# Nanobody variants against the RCK N-terminal domain of potassium channel subfamily U member 1

The target is the RCK N-terminal domain of human potassium channel subfamily U member 1.

Target sequence: KKFIVVCGNITVDSVTAFLRNFLRDKSGEINTEIVFLGETPPSLELETIFKCYLAYTTFISGSAMKWEDLRRVAVESAEACLIIANPLCSDSHAEDISNIMRVLSIKNYDSTTRIIIQILQSHNKVYLPKIPSWNWDTGDNII

Starting nanobody, numbered sequentially along the chain: ELQLVESGGGLVQAGGSLTVSCAASGDISSINHMGWSRQAPGKERELVAEISSSGKTNYADTVKGRFTISRDNAKNTLYLQMNSLKPEDTAMYYCAALSSKGPGDYDHWGQGTQVTVSG

The two are predicted to dock like this:
Amino acid sequence: KKFIVVCGNITVDSVTAFLRNFLRDKSGEINTEIVFLGETPPSLELETIFKCYLAYTTFISGSAMKWEDLRRVAVESAEACLIIANPLCSDSHAEDISNIMRVLSIKNYDSTTRIIIQILQSHNKVYLPKIPSWNWDTGDNII
Amino acid sequence: ELQLVESGGGLVQAGGSLTVSCAASGDISSINHMGWSRQAPGKERELVAEISSSGKTNYADTVKGRFTISRDNAKNTLYLQMNSLKPEDTAMYYCAALSSKGPGDYDHWGQGTQVTVSG
Repeated sequence: KKFIVVCGNITVDSVTAFLRNFLRDKSGEINTEIVFLGETPPSLELETIFKCYLAYTTFISGSAMKWEDLRRVAVESAEACLIIANPLCSDSHAEDISNIMRVLSIKNYDSTTRIIIQILQSHNKVYLPKIPSWNWDTGDNII
Repeated sequence: ELQLVESGGGLVQAGGSLTVSCAASGDISSINHMGWSRQAPGKERELVAEISSSGKTNYADTVKGRFTISRDNAKNTLYLQMNSLKPEDTAMYYCAALSSKGPGDYDHWGQGTQVTVSG
């Protein structure tokens, strides 16, 4: 029926954690589909997870930095776009800047898309309200 | 069932201009995205331009500033104006539409029109 887009760090660990929380928070009926946008082909283990949740999940290979791929995931029609950070990265600042650039790319594509972003270092949070289309009141948020 | 037919291809000299057209068999006003892709011999198909129902356009970097996509909903026709043509623009040009809602690739394609740029 309705869907959300999940991009950024798409791995076995992040997808498993997301699906666990998603299912617990939505016990019973699942009315929202999940579209994962990942820059690398999924591992065999990750493909198995997607197949276990085939009724609720779709994987699309691509980048949130490319308008072609944002169109392919129909981000402008999504309920929200979630950007997942990599907590195991060697450079948390660079990871946060990369994900902030994903926010810029998505907002340039569709200024009304509701974005929820993970930020690893608290001081990097200040850059998000400086993005012209960023709007806390319509649901843009940091987690 | 939506059908798309391209026309207007041909041979043109480098630096020249050409407009290709795509006639749709039905009402395009509600189609959220329409676009032009091209495929040169031995290369992958490349999306070069896209236009939404609200008129928002996007272009591949290789054609920005030279190509202009437009749609005429009254005539159910999609256009690609190509200026400052280069030999590397030589390709079969395909019209495409995304008629379904939600994620996915273009679901309707034309048969293509050949554009050849000499010089």

All structures and effects on binding described here are computed predictions, not measurements.

## CDR3 and CDR1

G104S, in the binder's CDR3, ranks worse than the starting design. The backbone of Gly104 hydrogen-bonds to target Arg71 and to the backbone of target Arg72, and serine keeps these bonds. Elsewhere, binder Leu98 gains contact with Arg71, but binder His33 loses its hydrogen bond to target Glu76, and binder Pro103 comes away from target Val35. Making room for a side chain may shift the loop.

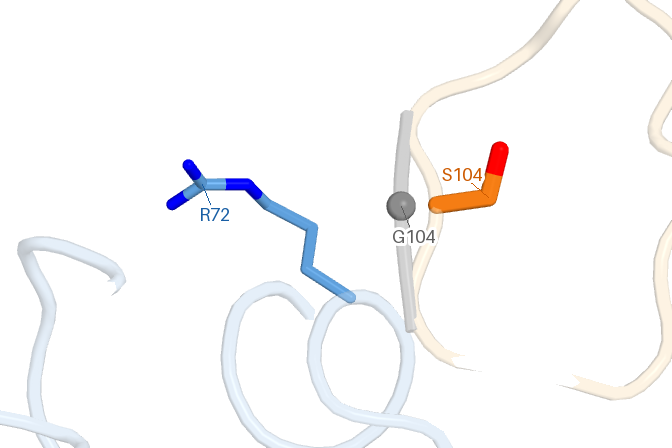
G104S beside target Arg72, with the old side chain in gray, the new one in orange and the target in blue. Dashes in these pictures mark polar contacts in a single prediction; the text follows the consensus of the predictions, so the two can differ.

S29F+S100T+G102R gives a predicted gain and becomes the working design. Neither position 29 in CDR1 nor position 100 in CDR3 holds a steady target contact, before or after. Binder Gly102 only grazes target Phe3 and Ala74, whereas Arg102 forms a salt bridge with Glu33, on a target strand, and a hydrogen bond to the backbone of target Lys1. A long, positive side chain suits these partners, although this mutant alone cannot separate the three changes.

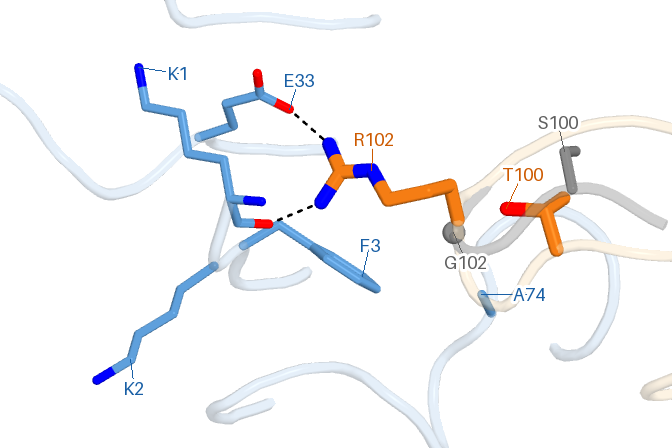
G102R and S100T, with target Lys1, Lys2, Phe3, Glu33 and Ala74.

## CDR2 and CDR3, facing target Trp67 and Glu33

N58M, in CDR2, leaves predicted binding about the same and is not kept. Binder Asn58 rests against Trp67 on a target helix, and the longer, nonpolar methionine also reaches target Tyr109. Among other adjustments, binder Glu50 gains a hydrogen bond to Tyr109, while binder His33 loses its packing against target Arg71. The gains and losses appear to cancel.

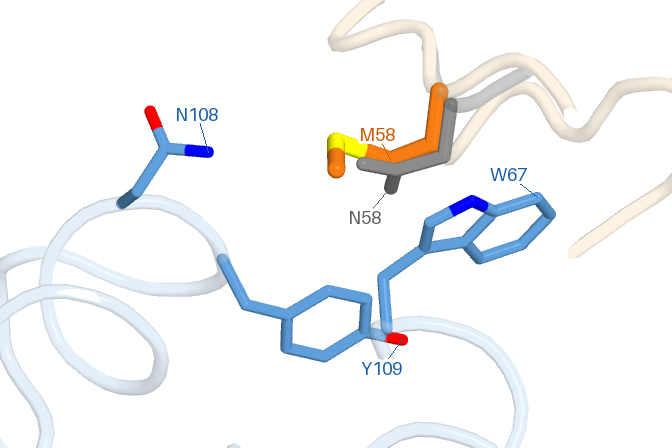
N58M, with target Trp67, Asn108 and Tyr109.

R102F is predicted to diminish binding sharply, so the working design keeps arginine. Phenylalanine lies against target Lys1 and Phe3, but its ring can supply neither the salt bridge to Glu33 nor the hydrogen bond to the Lys1 backbone. A new salt bridge from binder Asp105 to target Arg71 does not make up the difference. This part of the target seems to reward the polar end of arginine more than bulk alone.

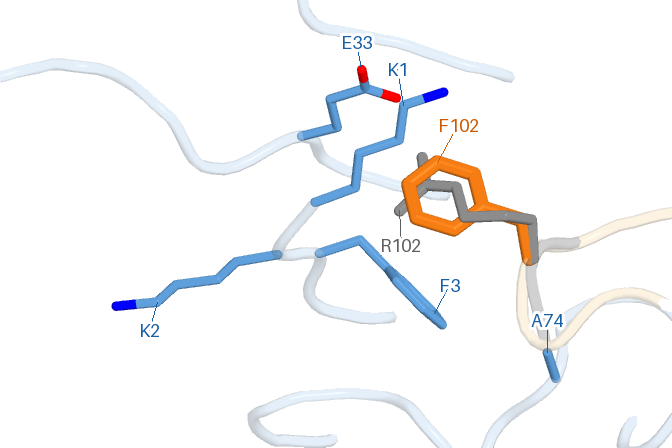
R102F, with target Lys1, Lys2, Phe3, Glu33 and Ala74.

The CDR2 mutant Y59V ranks about level with the working design and is set aside. Binder Tyr59 hydrogen-bonds through its backbone to target Trp67, while valine has no lasting target contact. Binder Leu47 also leaves Trp67, and binder Gly104 loses its bond to target Arg71. New hydrogen bonds, from binder Glu50 to Trp67 and from binder His33 to target Tyr109, may compensate.

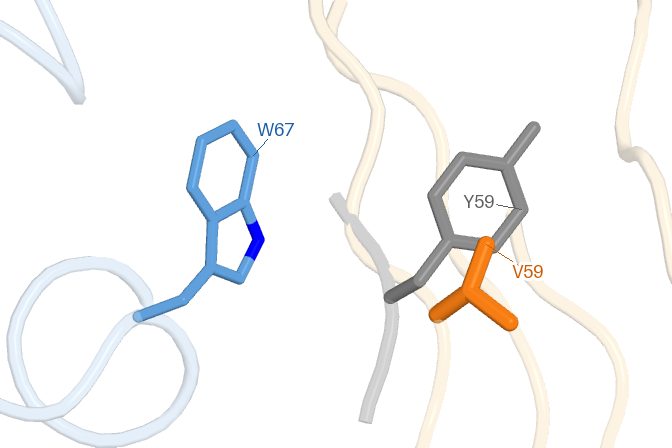
Y59V beside target Trp67.

E50Y, also in CDR2, brings a large predicted loss and is dropped. Binder Glu50 sits against target Trp67 and Arg71 and forms a salt bridge with the arginine. With tyrosine, the nanobody cannot be placed reliably on the target, so there are no new contacts to interpret. Removing the negative charge, crowding the site with a ring, or both could be responsible.

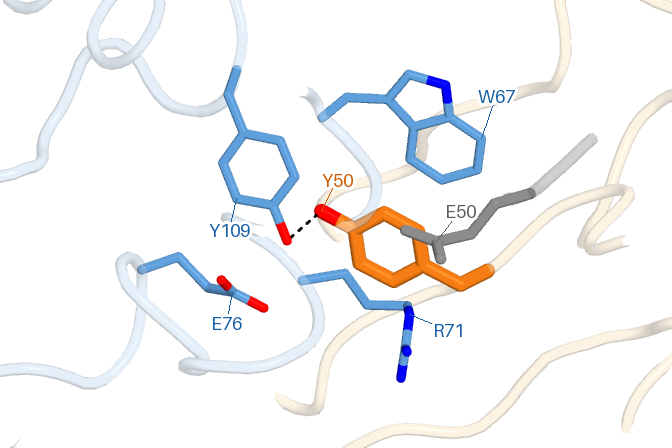
E50Y, with target Trp67, Arg71, Glu76 and Tyr109.

## Binder position 102 and the outskirts of the interface

S99T, in CDR3, is predicted to boost binding and joins the working design. Neither serine nor threonine touches the target consistently, so the contacts do not explain the result. The branched side chain of threonine might help set the shape of the loop, but that is conjecture.

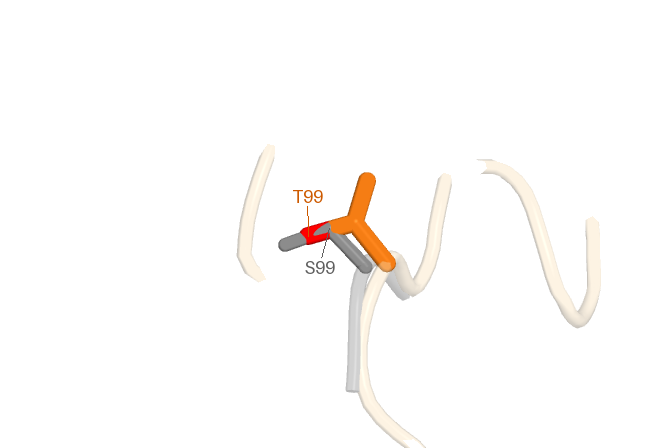
S99T, with no target residue close enough to be drawn.

R102E ranks far worse than the updated working design and is not kept. Glutamate lies against target Lys1 and forms a salt bridge with it, replacing arginine's links to Glu33 and the Lys1 backbone. Farther away, binder Leu47 and Glu50 lose their packing against target Trp67. Glu50 also stops packing against target Arg71 and comes near the like-charged target Glu68. Pairing with Lys1 appears to be a poor substitute for pairing with Glu33.

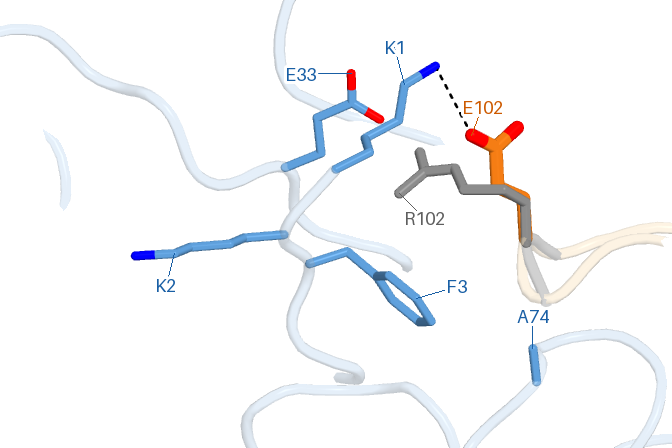
R102E, with target Lys1, Lys2, Phe3, Glu33 and Ala74.

R102G, which restores the starting residue, causes a large predicted loss. Glycine merely brushes target Phe3 and Ala74, and the bonds to Glu33 and Lys1 disappear. Binder Leu47 and Tyr59 also lose their contacts with target Trp67, although binder Pro103 gains one with target Ile60. Because binder Phe29, Thr99 and Thr100 remain in place, this mutant isolates Arg102 and shows that the predictions favor it in its own right. Arginine stays.

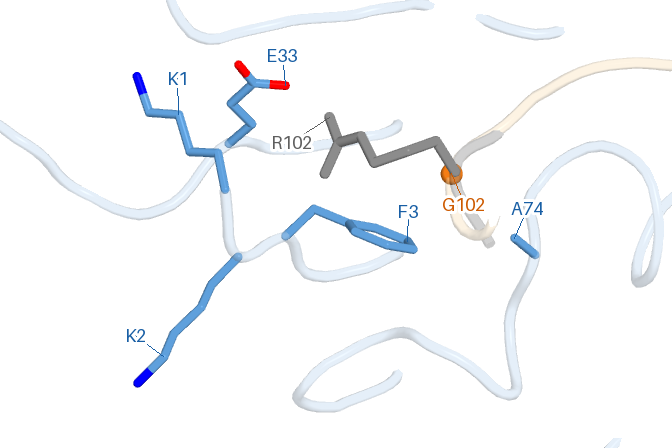
R102G, with target Lys1, Lys2, Phe3, Glu33 and Ala74.

With S54D, in CDR2, there is a slight predicted gain, and the change is carried forward. Position 54 makes no steady contact with the target as either serine or aspartate. The added negative charge could act at a distance or on the loop itself, but no direct interaction accounts for the small difference.

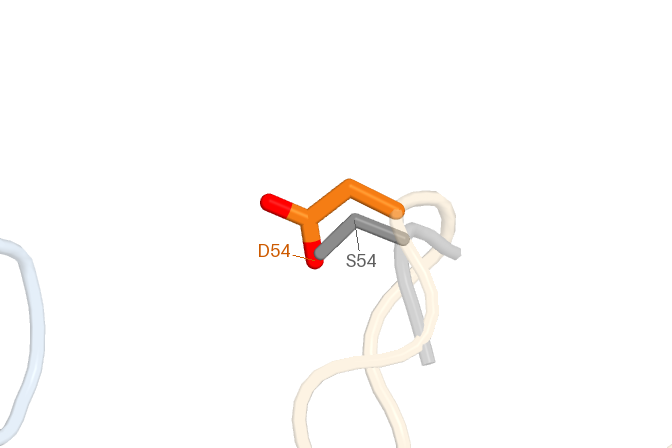
S54D, with no target residue near enough to appear.

R102E, now made in the working design that carries Asp54, ranks worse and is discarded. Here glutamate only skims target Lys1 and Ala74, and arginine's salt bridge and hydrogen bond are again missing. Binder Leu98 gains contact with target Arg71, and binder Pro103 with Ala74. The penalty is milder than in the earlier background and the modelled contacts differ, but both results fit the idea that an acid is ill suited near target Glu33.

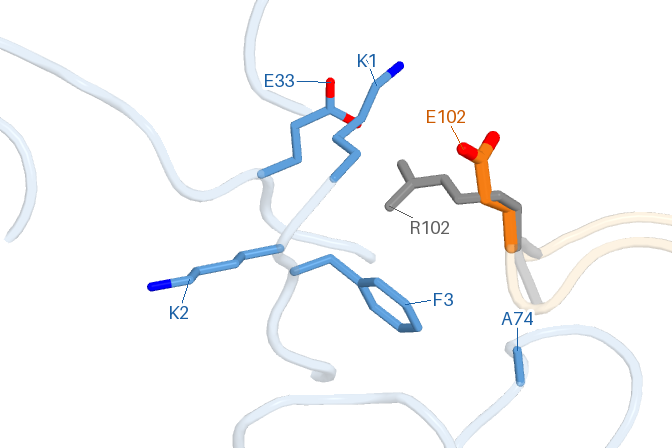
R102E, shown with target Lys1, Lys2, Phe3, Glu33 and Ala74.

## The CDR3 and CDR2 contact surface

K101H, in CDR3, makes little difference to predicted binding, and the working design retains lysine. Both side chains make only glancing contact with target Phe3, Ala74 and Ser77, which may be why the swap is tolerated. Binder Arg102 gains packing against target Lys1, while the salt bridge from binder Asp105 to target Arg72 is lost. That bridge may be dispensable here, or its loss may be offset.

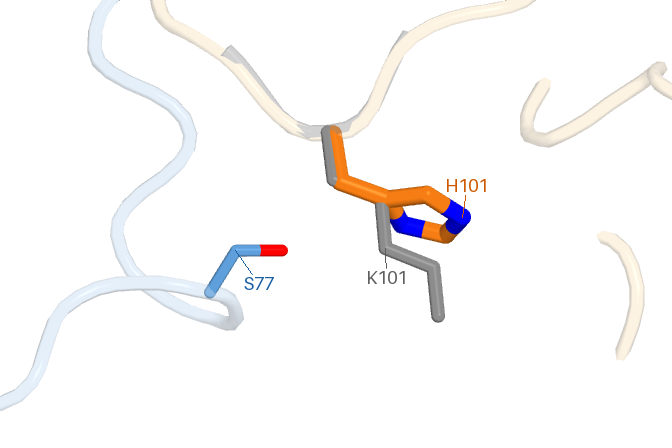
K101H beside target Ser77.

For Y59S, in CDR2, the ranking is essentially unchanged, and tyrosine stays. The backbone hydrogen bond from binder Tyr59 to target Trp67 gives way to a faint contact between serine and the same residue. Taken with Y59V, this suggests that neither the aromatic ring nor that bond contributes much to predicted binding.

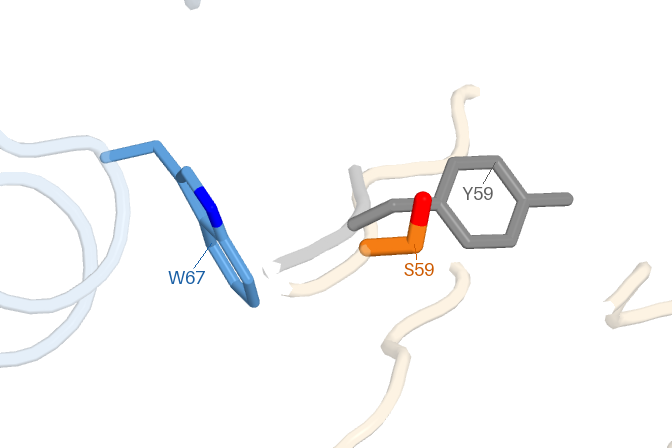
Y59S beside target Trp67.

N58F+R102D+D105A ranks far worse, and none of its changes is kept. In the working design, binder Asn58 lies against target Trp67, binder Arg102 bonds to target Lys1 and Glu33, and binder Asp105 pairs with target Arg72. The mutant has no dependable modelled position on the target. It replaces both charged CDR3 residues and adds a ring in CDR2, so the loss cannot be assigned to one change, though an unfavorable acid at 102 would agree with R102E.

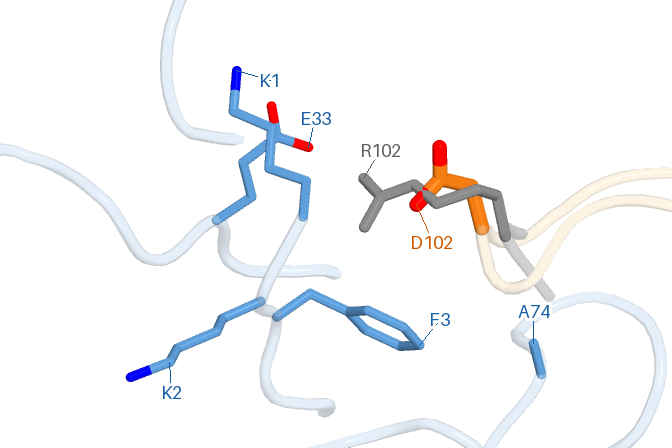
R102D, with target Lys1, Lys2, Phe3, Glu33 and Ala74.

P103L, in CDR3, is predicted to diminish binding greatly and is not adopted. Binder Pro103 nestles against a hydrophobic patch formed by target Phe3 and Val35, on strands, and Val73, on a helix. Leucine is also nonpolar, yet it yields no trustworthy model of the complex. The patch may need the compact shape of proline, or the loop may depend on its restricted backbone to position the neighboring residues.

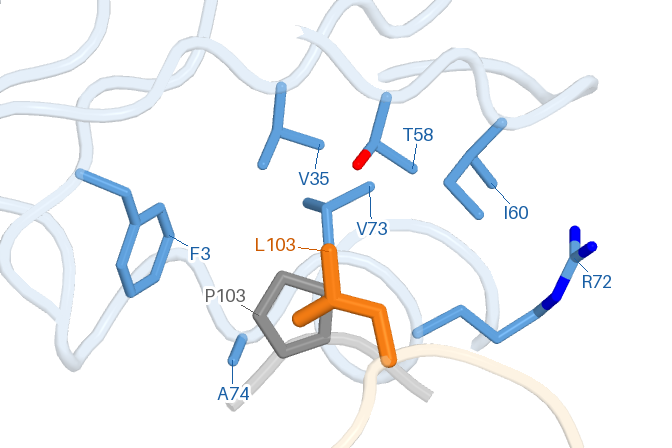
P103L, with target Phe3, Val35, Thr58, Ile60, Arg72, Val73 and Ala74.

## The whole interface

The best design overall is S29F+S54D+S99T+S100T+G102R, which ranks far better than the start and has a confidently predicted interface.

Final sequence: ELQLVESGGGLVQAGGSLTVSCAASGDIFSINHMGWSRQAPGKERELVAEISSDGKTNYADTVKGRFTISRDNAKNTLYLQMNSLKPEDTAMYYCAALTTKRPGDYDHWGQGTQVTVSG

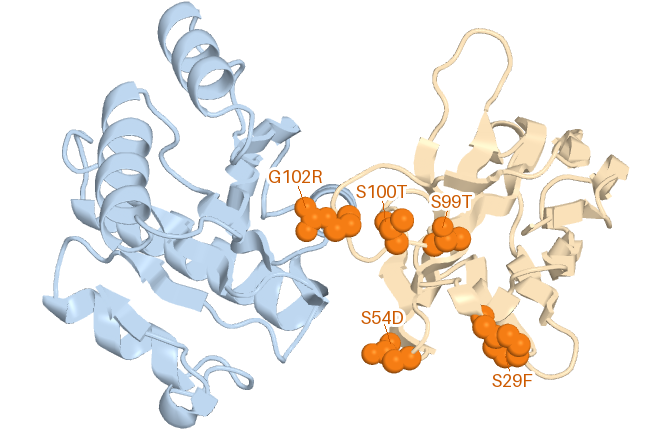
The final complex, with the target in pale blue, the binder in pale orange and the side chains that differ from the start as orange spheres.

The predictions favor a binder whose CDR3 combines charge pairing with a close fit. Position 102 does best with arginine, which reaches target Glu33 and the Lys1 backbone. Position 103 favors proline against target Phe3, Val35 and Val73, and position 104 favors glycine, whose backbone bonds to target Arg71 and Arg72. In CDR2, the preferred residue at 50 is glutamate, set against target Trp67 and paired with Arg71.

Binder His33 and Tyr106 also contact Arg71, framework Leu47 lies against target Trp67 and Glu68, and binder Asp105 pairs with Arg72, but no mutant tests any of these alone. Away from direct contact, the predictions favor threonine at 99 and, slightly, aspartate at 54, while the separate effects of Phe29 and Thr100 are unknown. Binder positions 58, 59 and 101 tolerate the single changes tried, without a predicted gain.

On these predictions, the residues to avoid in the binder are glycine, phenylalanine or an acid at 102, leucine at 103, tyrosine at 50 and, less severely, serine at 104.